# Designing a minibinder for Arabidopsis HCS1

The target is chloroplastic biotin--protein ligase 1 (HCS1) from Arabidopsis thaliana.

Target sequence: AMESDASCSLVLCGKSSVETEVAKGLKNKNSLKLPDNTKVSLILESEAKNLVKDDDNSFNLSLFMNSIITHRFGRFLIWSPRLSSTHDVVSHNFSELPVGSVCVTDIQFKGRGRTKNVWESPKGCLMYSFTLEMEDGRVVPLIQYVVSLAVTEAVKDVCDKKGLPYIDVKIKWPNDLYVNGLKVGGILCTSTYRSKKFNVSVGVGLNVDNGQPTTCLNAVLKGMAPESNLLKREEILGAFFHKFEKFFDLFMDQGFKSLEELYYRTWLHSEQRVIVEDKVEDQVVQNVVTIQGLTSSGYLLAVGDDNQMYELHPDGNSFDFFKGLVRRKI

Starting binder sequence: MTIKITFTIESNGLTIYVEVTVSDPEEAAEVFRWLLELAEKFGVEKVEIEVRVEENGKTYKFTVKAETPEEALRILEEIIKRVKEL

Nothing here was measured in a lab: the structures and the effect of every edit are computed predictions.

1. Do the binder edits T8K, T15Y and Y17T leave predicted binding as it is? Yes, it is just as poor as before. Position 8 on the first strand gains a positive charge, while threonine and tyrosine trade places on the second. Neither version settles into a reliable position on the target, so there are no contacts to compare. The starting design remains the current lead.

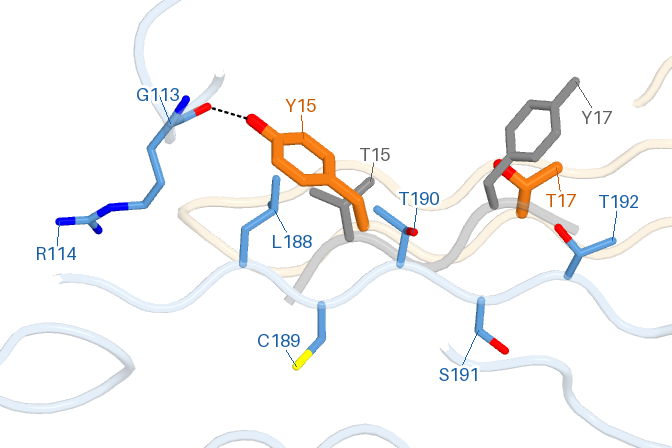
Binder edits T15Y and Y17T are shown near target C189, T190 and S191, with old side chains in gray, new ones in orange and target residues in blue. Each close-up shows one of several predicted models, with close polar atoms joined by dashes; the description keeps to bonds found in a majority of the models.

2. Could E10Q, N12M and F42Q weaken the interaction with the target? Unlikely; it is predicted to stay equally poor. This mutant removes a charge from the first strand, makes the following loop more hydrophobic and replaces an aromatic ring on the first helix with an amide. Its placement is still uncertain, and the edits are dropped.

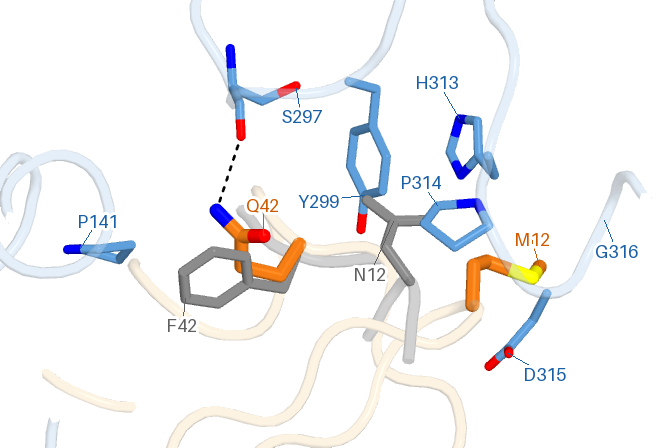
N12M and F42Q are shown near target P141, S297 and Y299, with the old binder overlaid on the new pose.

3. Does predicted binding come through N12V, I16Q and W34I unchanged? Yes, it remains poor. The loop gains a branched hydrophobic residue, the second strand gains a polar one, and the first helix loses a large ring. With no dependable model of the complex, this says little about any single position. The current lead stays.

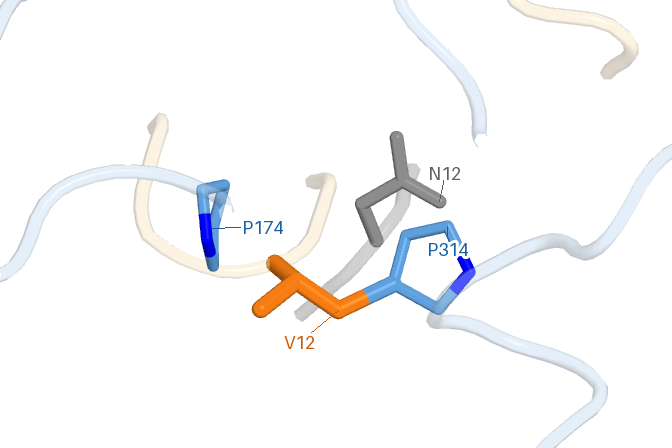
N12V is shown near target P174 and P314, with the old binder overlaid on the new pose.

4. Do T8K, L14F, Y17E and F42L leave binding unharmed? Yes, and they are predicted to improve it. The first strand gains a lysine, the second gains a phenylalanine and a glutamate, and helix position 42 becomes smaller but stays hydrophobic. Where the binder sits is still unclear, so contacts cannot explain the gain, and no single edit can take the credit. All four pass into the current lead.

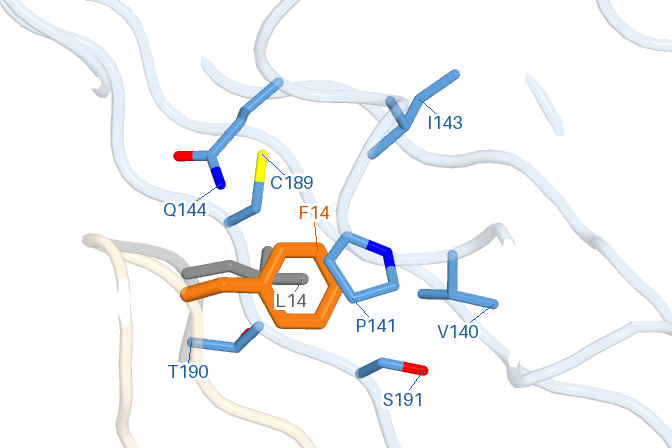
L14F is shown with target V140, P141, I143 and C189.

5. Could T15E, E19T and L42F weaken the interaction? Yes, the prediction is that they do. This mutant moves a negative charge along the second strand and restores the original phenylalanine to the helix. Neither version is placed reliably enough to show whether the charge or the ring is responsible. The current lead keeps T15, E19 and L42.

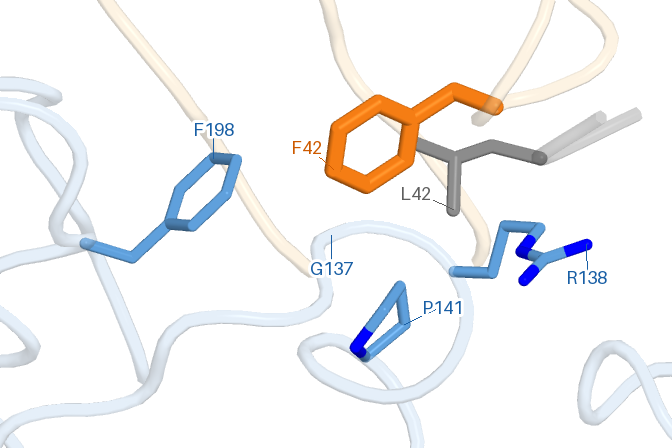
L42F is shown with target G137, R138, P141 and F198.

6. Does binding survive S11A, N12M and K41Y? Yes, and it is predicted to improve greatly. The binder now has a well-defined place on the target. Its loop residue M12 nestles against target P141, W173, S297, G298 and Y299, and makes a backbone hydrogen bond to target Q144. On the helix, Y41 lies against target R138 and S297 and hydrogen-bonds to target S296. A11, on the first strand, only grazes target Y299. Flexible, nonpolar methionine plausibly suits this ring-lined patch better than asparagine, while tyrosine offers both a flat face and a hydroxyl. Yet N12M brings no gain in mutant 2, so any benefit from it seems to depend on the residues around it. The three edits share the credit and join the current lead.

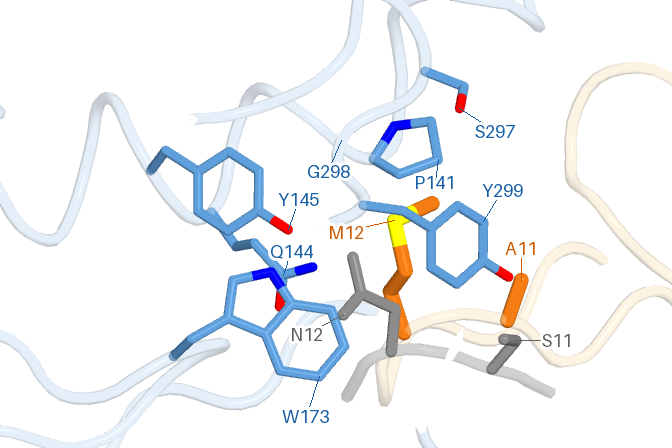
N12M and S11A are shown with target P141, Q144, W173 and Y299.

7. Do Y41W and E45D leave binding intact? Yes, predicted binding is essentially untouched. On the helix, tryptophan covers target R138 and S297 as tyrosine does and still touches target S296, but its hydrogen bond goes to the R138 backbone instead. Binder L42 loses its contact with target R138, and loop position 45 has no steady partner with either acid. The two rings appear to do similar work, and neither edit is kept.

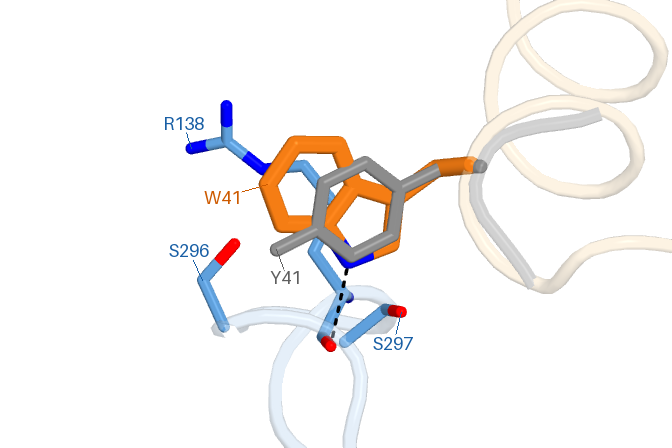
Y41W is shown with target R138, S296 and S297.

8. Could L38Q weaken the interaction with the target? Yes, it is predicted to weaken it severely. Leucine at this helix position fits against target G137, R138 and F198, whereas glutamine only brushes the first two. Binder M12 also loses target W173, and binder I16 loses target V140 and S191. New contacts from binder T15 to target T190 and from binder E40 to target R328 do not compensate. A polar amide probably fits poorly in this hydrophobic spot and unsettles the packing around it. The current lead keeps L38.

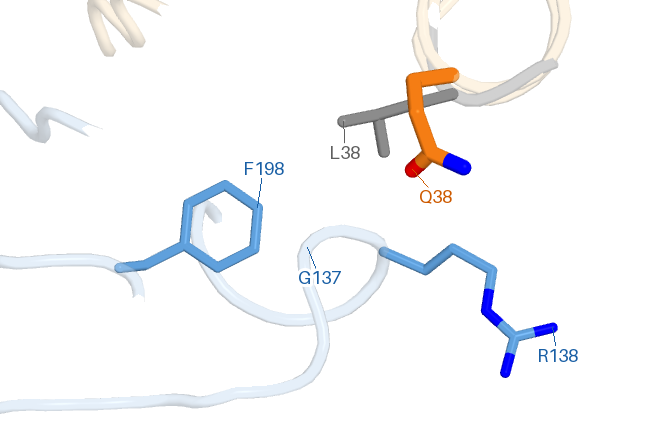
L38Q is shown with target G137, R138 and F198.

9. Does binding survive G13K intact? Yes, and the prediction improves. Glycine in this binder loop makes only glancing contact with target N175 and C189, while lysine rests against target P174 and G316. No salt bridge appears, so the gain may owe more to the reach of the long side chain than to its charge. G13K joins the current lead.

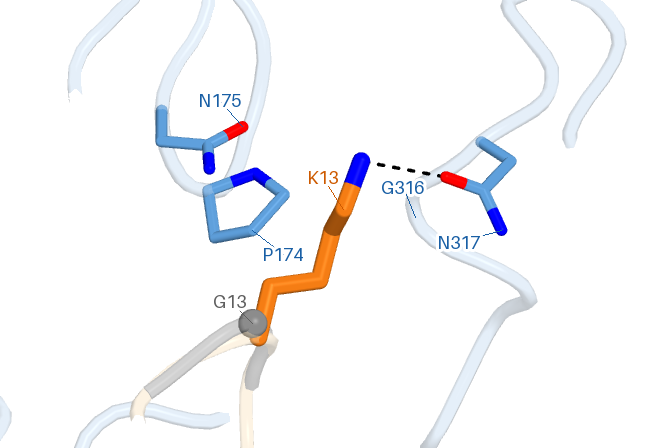
G13K is shown with target P174, N175, G316 and N317.

10. Does T15E leave binding intact? Yes, it is predicted to stay about the same. With either residue, this second-strand position forms backbone-to-backbone hydrogen bonds with target C189 and S191. Glutamate adds a salt bridge to target R112, and binder E10 gains one to target K116, while binder I16 loses touch with target V140. The backbone pairing probably matters most here, and salt bridges often repay little more than the cost of taking their charges out of water. The edit is not kept.

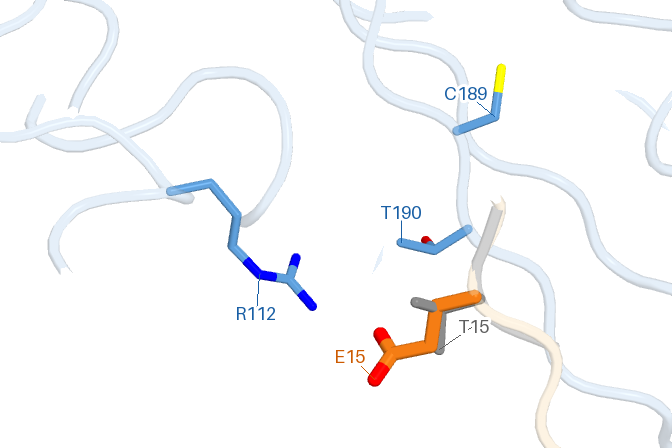
T15E is shown with target R112, C189 and T190.

11. Could T15E and Y41W together weaken the interaction? Unlikely; it is expected to stay similar. E15 preserves the strand pairing, this time leaning on target T190 with no salt bridge. W41 again trades the hydrogen bond to target S296 for one to the backbone of target R138. Binder F14, G43 and E45 pick up contacts with target V200, R327 and L325, respectively, and binder I16 loses target V140. These added contacts bring no net gain, and the current lead stays.

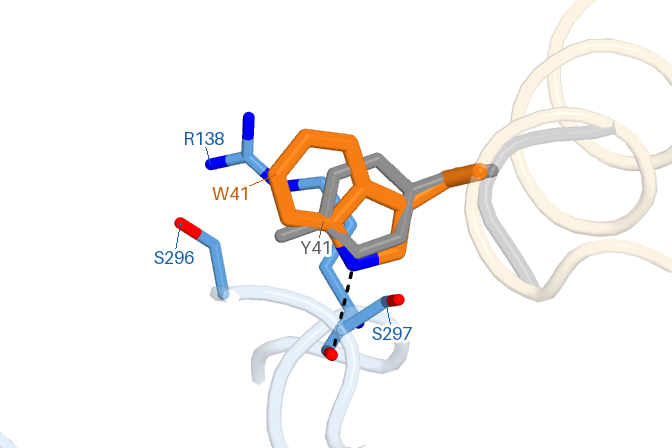
Y41W is shown beside target R138, S296 and S297.

12. Does binding survive E45D intact? Yes, it is predicted to hold about steady. In the current lead, loop residue E45 forms a salt bridge with target R328, which the shorter aspartate loses. Meanwhile target R114 gains a salt bridge with binder E10 and a contact with binder K13. Either the lost bridge is worth little or the new contacts offset it. The current lead keeps E45.

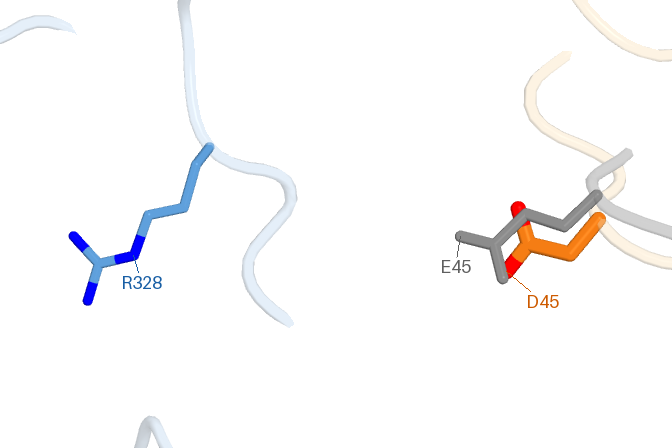
E45D is shown with target R328.

13. Do K13N and V20W leave binding intact? No, they impair predicted binding. In the loop, asparagine still touches target P174, adds a contact with target R114 and hydrogen-bonds to target N175, but gives up target G316. On the second strand, tryptophan meets target Y193 just as valine does, finding no new partner for its bulk. The cost could come from the shorter reach at 13, crowding at 20, or both. Neither edit is kept.

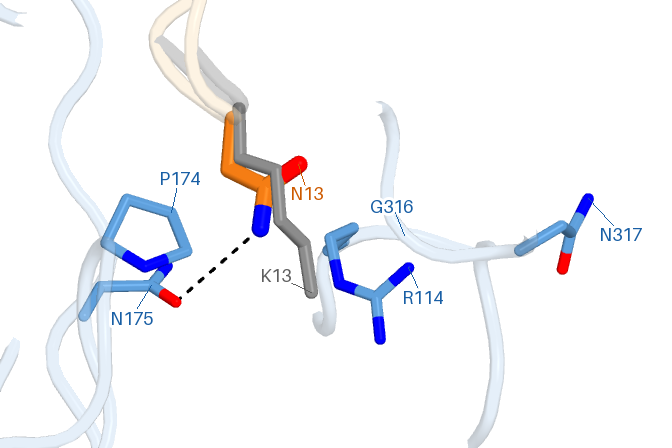
K13N is shown with target R114, P174, N175 and G316.

14. Could Y41W and V44A weaken the interaction? Unlikely; the computed outcome is about the same. W41 once more lies against target R138, S296 and S297 and bonds to the R138 backbone. Loop residue V44 has no lasting target contact, and alanine only skims target Y299. Binder E10 and K13 reach target R114, and binder F14 reaches target Q144, without evident benefit. The current lead is unchanged.

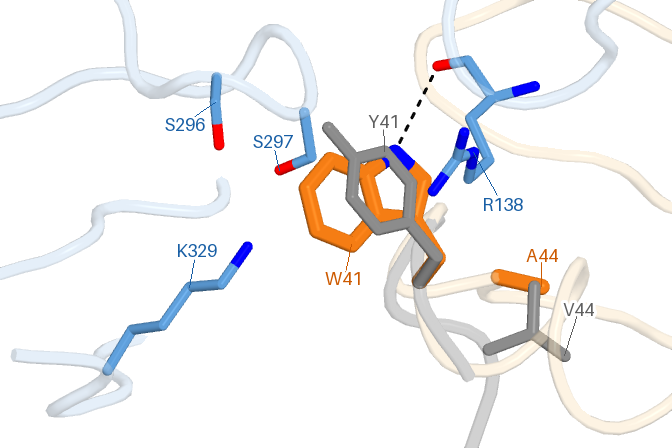
Y41W and V44A are shown with target R138, S296, S297 and K329.

The best design overall is mutant 9, which carries T8K, S11A, N12M, G13K, L14F, Y17E, K41Y and F42L. It is predicted to bind far better than the starting design, with a confidently modelled interface.

Final binder sequence: MTIKITFKIEAMKFTIEVEVTVSDPEEAAEVFRWLLELAEYLGVEKVEIEVRVEENGKTYKFTVKAETPEEALRILEEIIKRVKEL

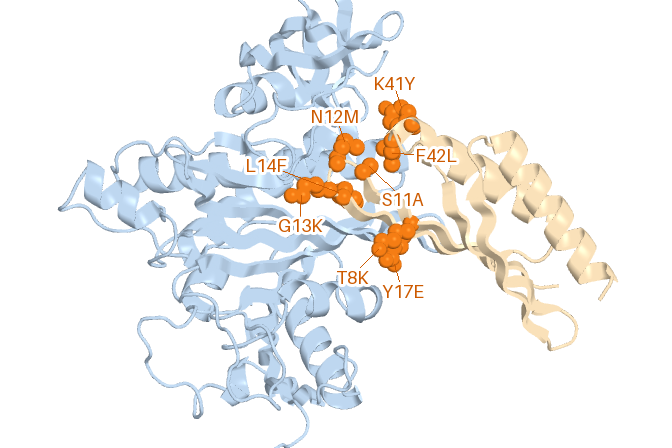
The final complex is shown with the target in pale blue, the binder in pale orange and the side chains that differ from the start as orange spheres.

Against this target, the predictions favor a binder strand that pairs with the target's own: the backbones of binder T15, E17 and E19 bond to those of target C189, S191 and Y193. Hydrophobic side chains support this pairing. Binder F14 sits against target V140, P141 and I143, binder I16 meets target V140 and F198, and binder V18, V20 and W34 gather around target Y193. Binder E19 adds a salt bridge to target R194. These side-chain roles rest on the modelled structure, since none is tested alone.

In the binder loop, the predictions favor methionine at 12, against target P141, W173 and Y299, and a long residue such as lysine at 13, reaching target P174 and G316. Along the binder helix, facing target R138, they favor leucine at 38 and 42 and an aromatic ring at 41, where tyrosine and tryptophan fare alike. The evidence is most direct for positions 13 and 38, where single edits change the outcome.

Above all, the predictions argue against replacing binder L38 with a polar residue such as glutamine. They also disfavor K13N with V20W, and the combination of T15E, E19T and L42F. Adding or rearranging salt bridges through binder positions 15 and 45 brings no predicted gain.